Mutations in a nanobody against a DUF1090 family protein

Our target was a DUF1090 family protein from Duganella lactea: MKKYLMYLFLVASVAPGLAQAQSRREMCMEKCTAEPGMLNTARQQAHDAKLKQLQDQKAAATDPQVKKQLAEQEEAELEKYQTAVEKVCKHICSAFPQ

We started from this nanobody, numbered straight along the chain: QVQLVESGGGSVQAGGSLRLSCAASGKISLFATVGWFRQAPGKEREGVAALKILSGATYYADSVKGRFTVSLDNAKNTVYLQMNSLKPEDTALYYCAASYRFGSSTLSPETYDYWGQGTQVTVSA

In silico complex, binder last:
């Protein structure tokens, strides 16, 4: 009992920092999320245009409250796009083992 | 606007370790990629390490592989660079950078949209 508890603890402690082989699902996620425009070109273009619009408006604004509102809209657009990419890629990559 | 602030730099003897931190004013997990770059006097800025947020994949310059580790702590909204077995040639101003764009090179500075002011790392022989 005491000997096996020490083994369990030591094994858990050694795992961090070793180079790891990626699973097939992890490789799929890396490839899928690397170029999401290949999944949906129209969505990618709309996202890029919206971000540029918000960034340009924020750079031009002088009122701090307007700048803050534009920064919040930028964050919302980033979250929306990240969620969309994550959802699609997780669905596609669920075909591969972890 | 998103601000990135580096900390944890300093002076250390060769063979020592340092851990750099990058804190963001917005949610760092919303970026596609976060990376670490460095610039020594008289040299161009070079990529050191990068982390892709959605996949968890990490990338390293050949000169730092096996010595440096990039990681994310979402709860603290912070990216770390653990630097072990430091060498005098690691002496540089270290920058945190972030990109909201998915794709292309992870260690090329031109693909990053937001930059910190940098933290100095000095490694004496």
């Amino acid at each position: 009992m005491k000997k096996y508890l020490m083994y369990l603890f030591l094994v858990a402690s050694v795992a961090p920092g070793l180079a790891q082989a990626q699973s097939r699902r992890e490789m799929c996620m890396e490839k899928c999320t690397a170029e999401p425009g290949m999944l949906n070109t129209a969505r990618q273009q709309a996202h890029d245009a919206k971000l540029k619009q918000l960034q340009d408006q924020k750079a031009a604004a002088t009122d701090p409250q307007v700048k803050k509102q534009l920064a919040e809209q930028e964050e919302a657009e980033l979250e929306k796009y990240q969620t969309a990419v994550e959802k699609v890629c997780k669905h596609i990559c669920s075909a591969f083992p972890q | 606007q998103v601000q990135l602030v580096e900390s944890g730099g300093g002076s250390v003897q060769a063979g020592g370790s340092l851990r750099l931190s990058c804190a963001a004013s917005g949610k760092i997990s919303l970026f596609a990629t976060v990376g670490w770059f460095r610039q020594a006097p008289g040299k161009e800025r070079e990529g050191v390490a990068a982390l892709k947020i959605l996949s968890g994949a990490t990338y390293y310059a050949d000169s730092v592989k096996g010595r440096f580790t990039v990681s994310l702590d979402n709860a603290k909204n912070t990216v770390y660079l653990q630097m072990n077995s430091l060498k005098p040639e690691d002496t540089a101003l270290y920058y945190c950078a972030a990109s909201y764009r998915f794709g292309s090179s992870t260690l090329s500075p031109e693909t990053y949209d937001y930059w910190g002011q940098g933290t100095q790392v000095t490694v004496s022989a």

Every structure and every verdict on binding here came from a prediction, and none from a measurement.

The first mutant carried Leu54His, in the nanobody's CDR2 loop. The starting design could not be placed reliably on the target, so we couldn't say what the leucine touched. Provided histidine was present, the binder's hold was predicted to loosen. This mutant had no reliable placement either, leaving no contacts to explain the result, and the starting design remained the current lead.

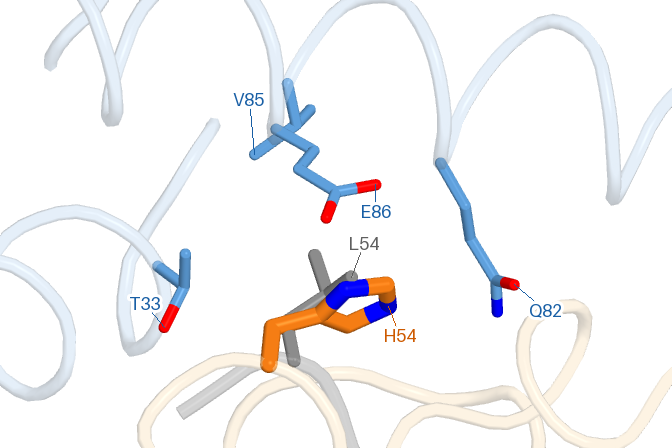
Leu54His near target Thr33, Gln82, Val85 and Glu86, with the old side chain in gray, the new one in orange and target residues in blue. The close-ups each come from a single predicted structure, whose polar contacts are dashed; the text follows the consensus of the predictions, so the two can differ.

In CDR3, Phe102Pro and Gly103Tyr came together, replacing residues whose contacts were equally unknown. Once they were introduced, the nanobody became a weaker binder in the prediction. Its position stayed uncertain. Adding proline and removing glycine both restrict a loop, but we couldn't tell which mattered, and neither was kept.

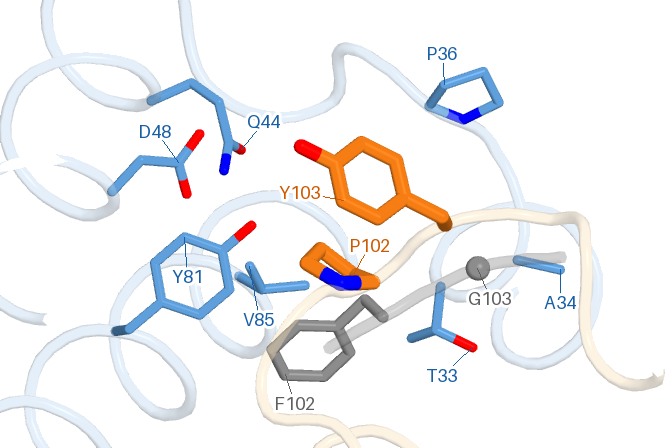
Phe102Pro and Gly103Tyr, with target residues including Pro36, Gln44 and Tyr81.

Back in CDR2, Leu54Lys put a positive charge in place of the leucine, whose partners we still didn't know. Probably, going by the prediction, this left the nanobody binding less tightly than the current lead. No dependable picture of the complex emerged to say why, and leucine stayed.

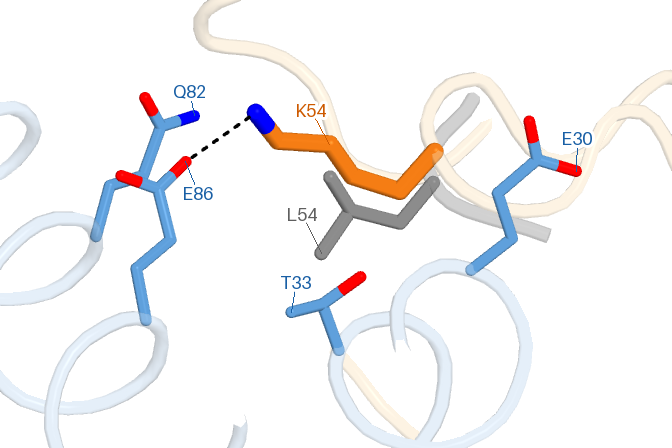
Leu54Lys near target Glu30, Thr33, Gln82 and Glu86, with the old binder overlaid on the new pose.

Ala57Pro, further along CDR2, replaced another residue with no established contacts. With proline present, the binder's hold was expected to loosen. Proline limits the shapes a backbone can take, though without a trustworthy complex that was only a guess at the cause. The mutation was dropped.

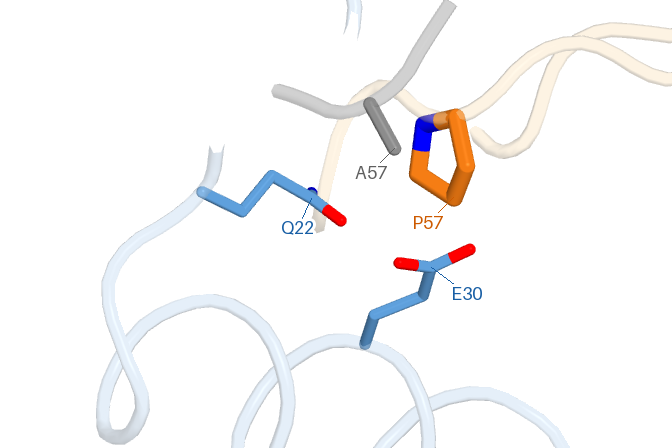
Ala57Pro, shown with target Gln22 and Glu30.

The next mutant paired Phe102Glu with Ser104Trp, giving CDR3 an acid and a large ring at positions whose partners were unknown. Once both were in, the nanobody became a weaker predicted binder. It too lacked a clear placement, so the cause stayed open, and we kept the starting design.

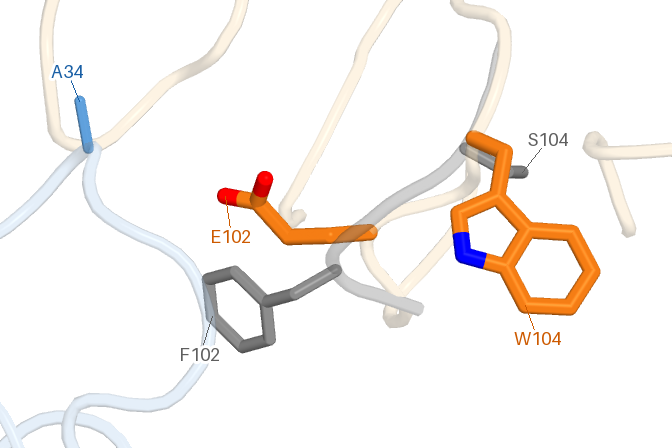
Phe102Glu and Ser104Trp near target Ala34, with the old binder overlaid on the new pose.

Then came Ser29Arg in CDR1 together with Ala57Gly in CDR2, again with no known contacts for the old residues. In all likelihood, the prediction said, the pair left the nanobody binding far more tightly. Now we had a credible complex. The binder's Arg29 formed a salt bridge with target Glu79 and a backbone hydrogen bond with target Gln82, while Gly57 only grazed target Glu30. A long, positive side chain plausibly suited that acidic helix, but glycine may also have let CDR2 settle, and neither mutation was tested alone. This mutant became the current lead.

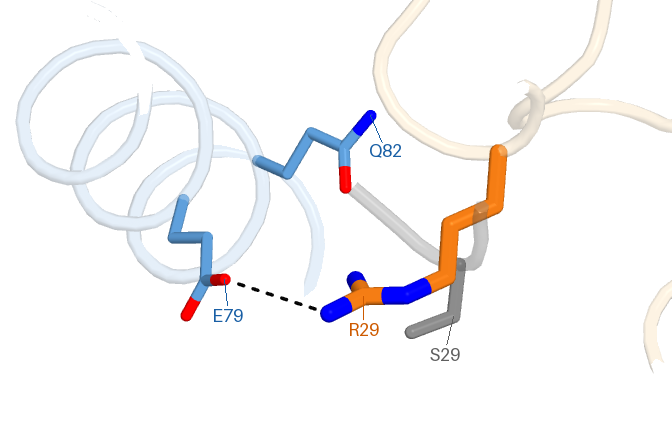
Ser29Arg, shown with target Glu79 and Gln82.

On that background, Leu54Trp enlarged the CDR2 leucine, which we could now see resting against target Thr33, Val85 and Glu86. Provided tryptophan was there, the hold was predicted to loosen greatly. The nanobody no longer had a reliable position, suggesting that the double ring was too bulky for this spot against the target's helices. We kept leucine.

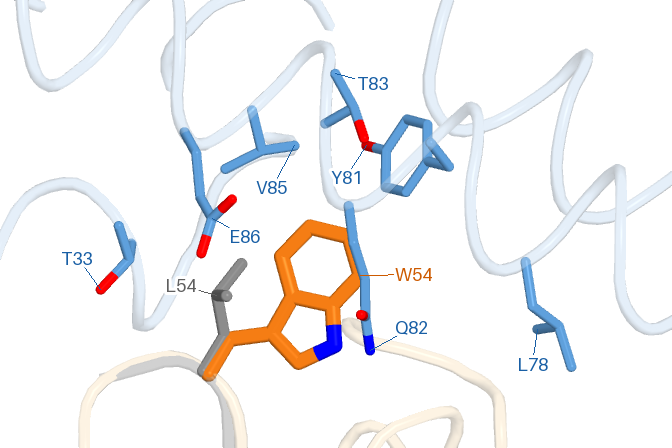
Leu54Trp overlaid on the earlier design's pose, among target residues including Thr33, Gln82, Val85 and Glu86.

Another mutant combined Leu30Ala in CDR1 with Leu54Ile in CDR2. Leu30 had lain against target Glu75, Leu78 and Glu79, and Leu54 against target Thr33, Val85 and Glu86. Once these mutations were introduced, the modelled nanobody became a weaker binder. Ala30 merely brushed the leucine's former partners and target Gln82, while Ile54 met target Thr33, Gln82 and Glu86. The binder's Arg29 gave up target Glu79 and Gln82 for a salt bridge with Glu86, and its Tyr100 and Phe102 picked up target Leu51 and Gln82, respectively. The interface seemed to have shifted, perhaps because alanine filled less space, although either mutation could have contributed. Neither was carried forward.

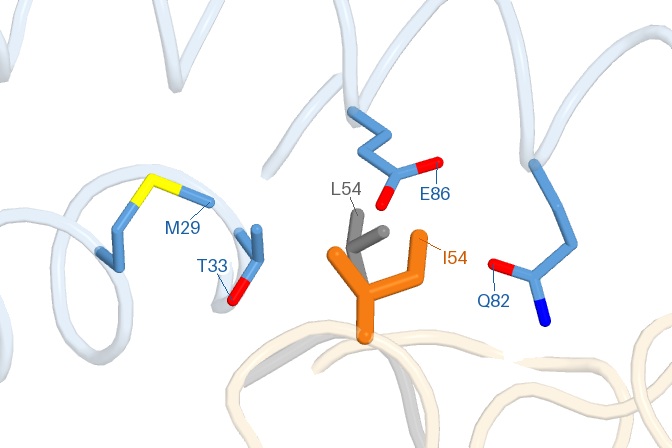
Leu54Ile from the double mutant near target Met29, Thr33, Gln82 and Glu86, with the old binder overlaid on the new pose.

What about Leu54Ile alone, at that same contact with target Thr33, Val85 and Glu86? Probably it left the nanobody binding less tightly than the current lead, according to the prediction. Isoleucine kept those partners and added target Gln82, so the contacts didn't explain the drop. Its branch lies closer to the backbone, which may have made for a poorer fit. Leucine stayed.

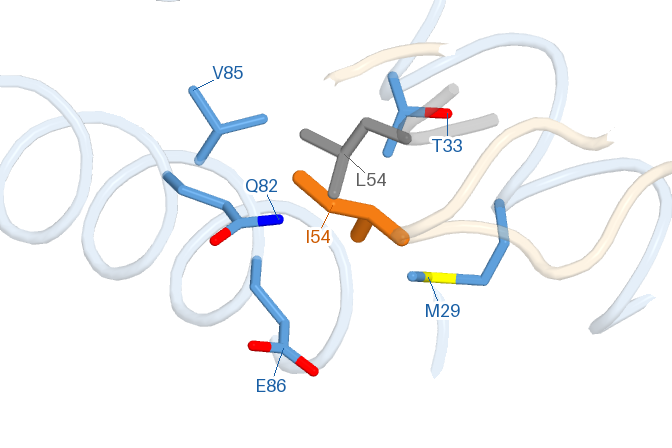
Leu54Ile, shown with target Met29, Thr33, Gln82, Val85 and Glu86.

Gly56Leu added a hydrophobic side chain at a CDR2 position with no consistent target contact. With leucine present, the predicted hold stayed about the same. The new residue found no lasting partner either, presumably because it lay outside the interface, and the current lead kept its glycine.

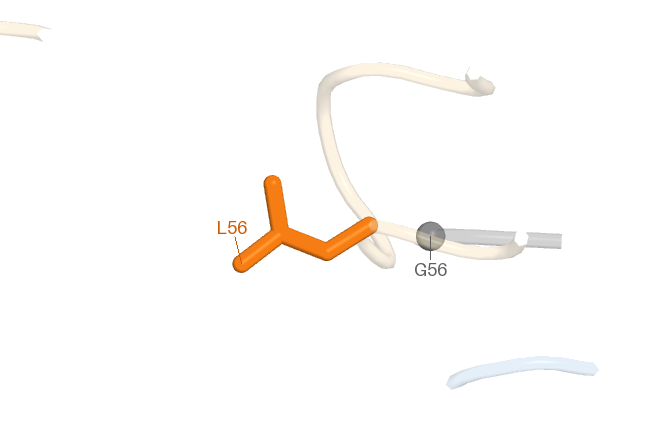
Gly56Leu, with no target residue near enough to be drawn.

Leu30His changed the CDR1 leucine lying against target Glu75, Leu78 and Glu79. Once histidine was introduced, the nanobody became a far weaker binder by prediction, and it could no longer be placed with confidence. Leucine likely suited target Leu78 and the carbon stems of those glutamates better than a polar ring did. The mutation was set aside.

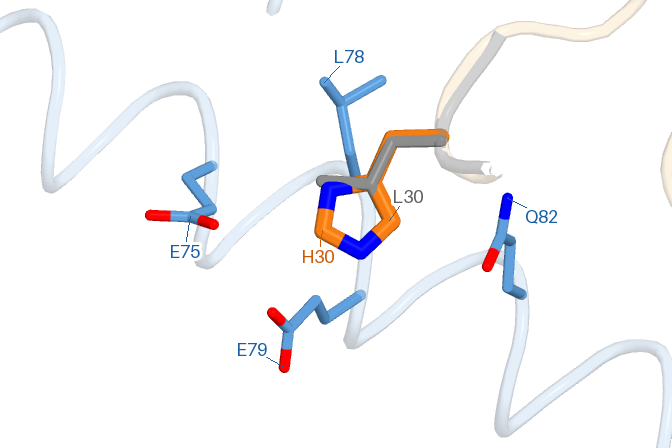
Leu30His overlaid on the earlier design's pose, with target Glu75, Leu78, Glu79 and Gln82.

At the end of CDR3, Tyr114Leu replaced a tyrosine that made only glancing contact with target Gln55. The likely result, as computed, was a nanobody that bound less tightly. Leucine had no consistent contact with the target. So light a touch hardly explained the loss, and the ring may also have supported the loop. Tyrosine was retained.

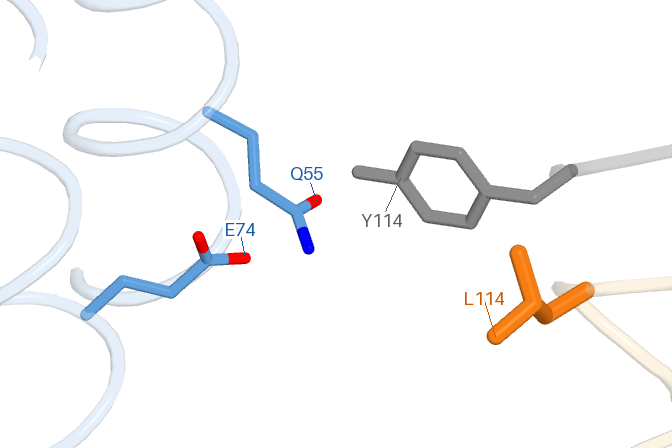
Tyr114Leu, shown with target Gln55 and Glu74.

Next, Lys27Glu in CDR1 came with Leu54Lys in CDR2. Lys27 had leaned on target Glu75 and formed salt bridges with it and Glu79, while Leu54 had sat against target Thr33, Val85 and Glu86. Provided both mutations were present, the hold was expected to loosen sharply. No reliable complex remained. Glu27 could have been repelled by the target's acids, and Lys54 put a charge on a partly hydrophobic patch, but we couldn't divide the blame. Both were dropped.

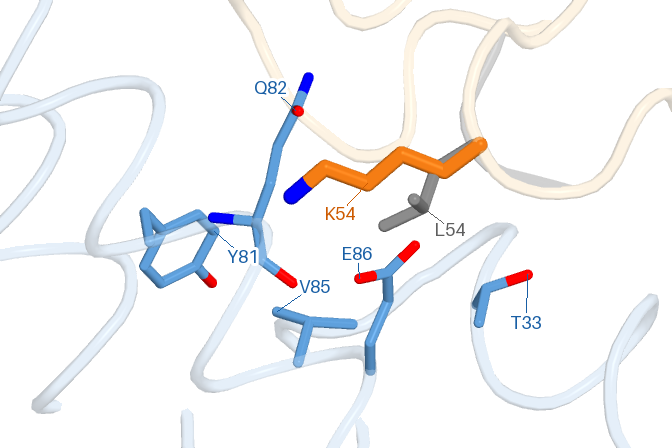
Leu54Lys overlaid on the earlier design's pose, with target Thr33, Tyr81, Gln82, Val85 and Glu86.

Phe102Tyr added a hydroxyl to the CDR3 ring that nestled against target Pro36 and Tyr81. Once it was introduced, the nanobody became a far tighter binder in the prediction. Tyr102 preserved that packing and gained a backbone hydrogen bond with target Gln44, and the binder's Tyr100 now settled against target Leu51. The hydroxyl may have helped seat the loop without giving up the fit of the ring. This mutant became the current lead.

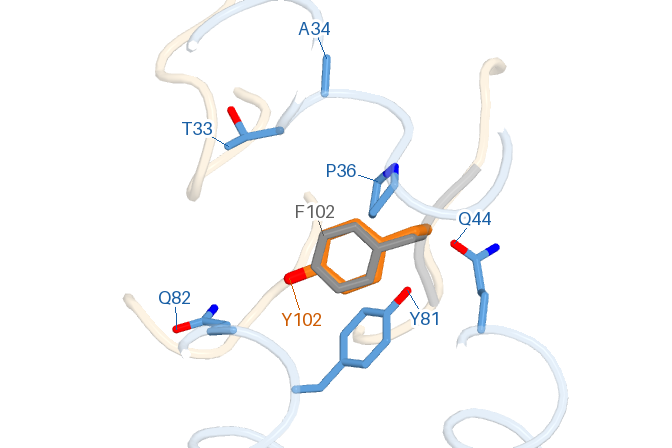
Phe102Tyr, among target residues including Pro36, Gln44 and Tyr81.

Nearby in CDR3, Tyr100Ser shortened the side chain that covered target Leu51 and Leu78. Probably, by the prediction, this left the nanobody binding far less tightly. Serine only skimmed those residues and target His47. Although the binder's Tyr114 gained a hydrogen bond to target Glu74, its Lys27 lost the salt bridges to target Glu75 and Glu79, and its Arg29 lost the bridge to Glu79. The large ring seemed both to cover a hydrophobic patch and to help hold CDR1 in position, and it stayed.

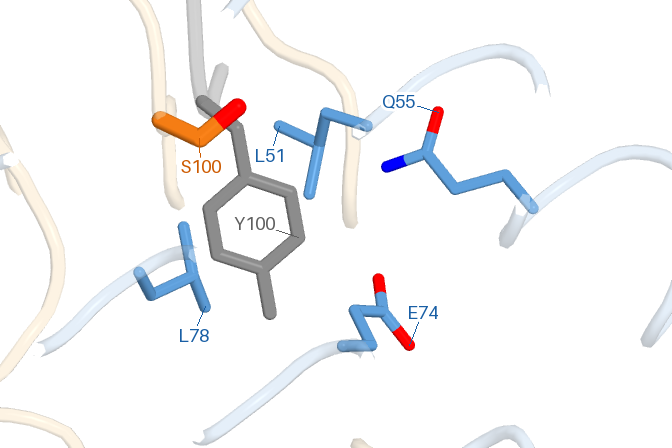
Tyr100Ser, shown with target Leu51, Gln55, Glu74 and Leu78.

In CDR2, Ser55Gly removed a small side chain from a residue lying against target Glu30, Thr33 and Ala34. With glycine present, the binder's hold was predicted to tighten. That packing gave way to a backbone hydrogen bond with target Thr33, perhaps because glycine let the loop turn closer to the helix. This mutation was carried forward.

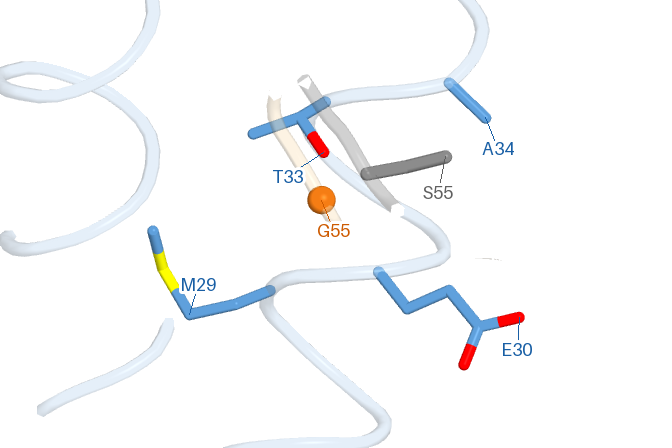
Ser55Gly, shown with target Met29, Glu30, Thr33 and Ala34.

That mutant was the best overall, with a confidently modelled interface and far stronger predicted binding than the start. It carried Ser29Arg, Ser55Gly, Ala57Gly and Phe102Tyr, in this sequence: QVQLVESGGGSVQAGGSLRLSCAASGKIRLFATVGWFRQAPGKEREGVAALKILGGGTYYADSVKGRFTVSLDNAKNTVYLQMNSLKPEDTALYYCAASYRYGSSTLSPETYDYWGQGTQVTVSA

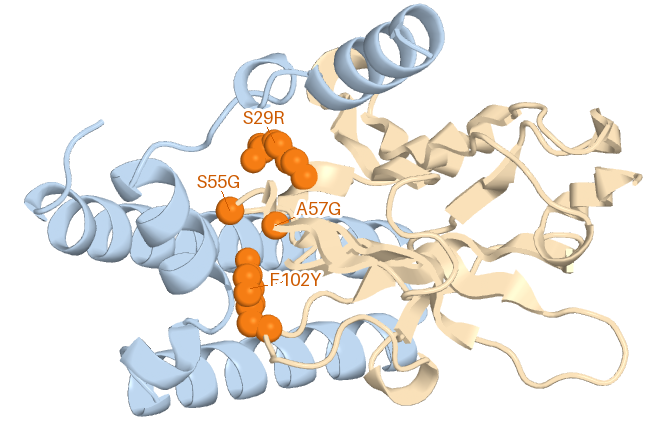
The whole final complex, with the target in pale blue, the binder in pale orange and side chains that differ from the start as orange spheres.

So what did this target want from a binder? In CDR1, the predictions favored positive side chains, Lys27 and Arg29, facing the acidic stretch at target Glu75 and Glu79, with hydrophobic Leu30 reaching target Leu78. The evidence for those charges came only from paired mutations. In CDR2, they favored Leu54 against target Thr33, Gln82, Val85 and Glu86, and a glycine at binder position 55 beside target Thr33. The binder's Lys52 also rested on target Ala34, but was never varied. In CDR3, they favored tyrosine rings, with Tyr100 over target Leu51 and Leu78, and Tyr102 against target Pro36 and Tyr81, although the hydrogen bond to target Gln44 was not among the final contacts.

The predictions argued against a bulkier, more polar or differently branched residue at binder position 54, against histidine at 30 or proline at 57, and against giving up the ring at 100 or 114. Added bulk at binder position 56 brought no predicted gain. Overall, they favored well-fitted leucines and tyrosines, a CDR2 with glycine's freedom to bend, and positive charge facing the target's acidic helix.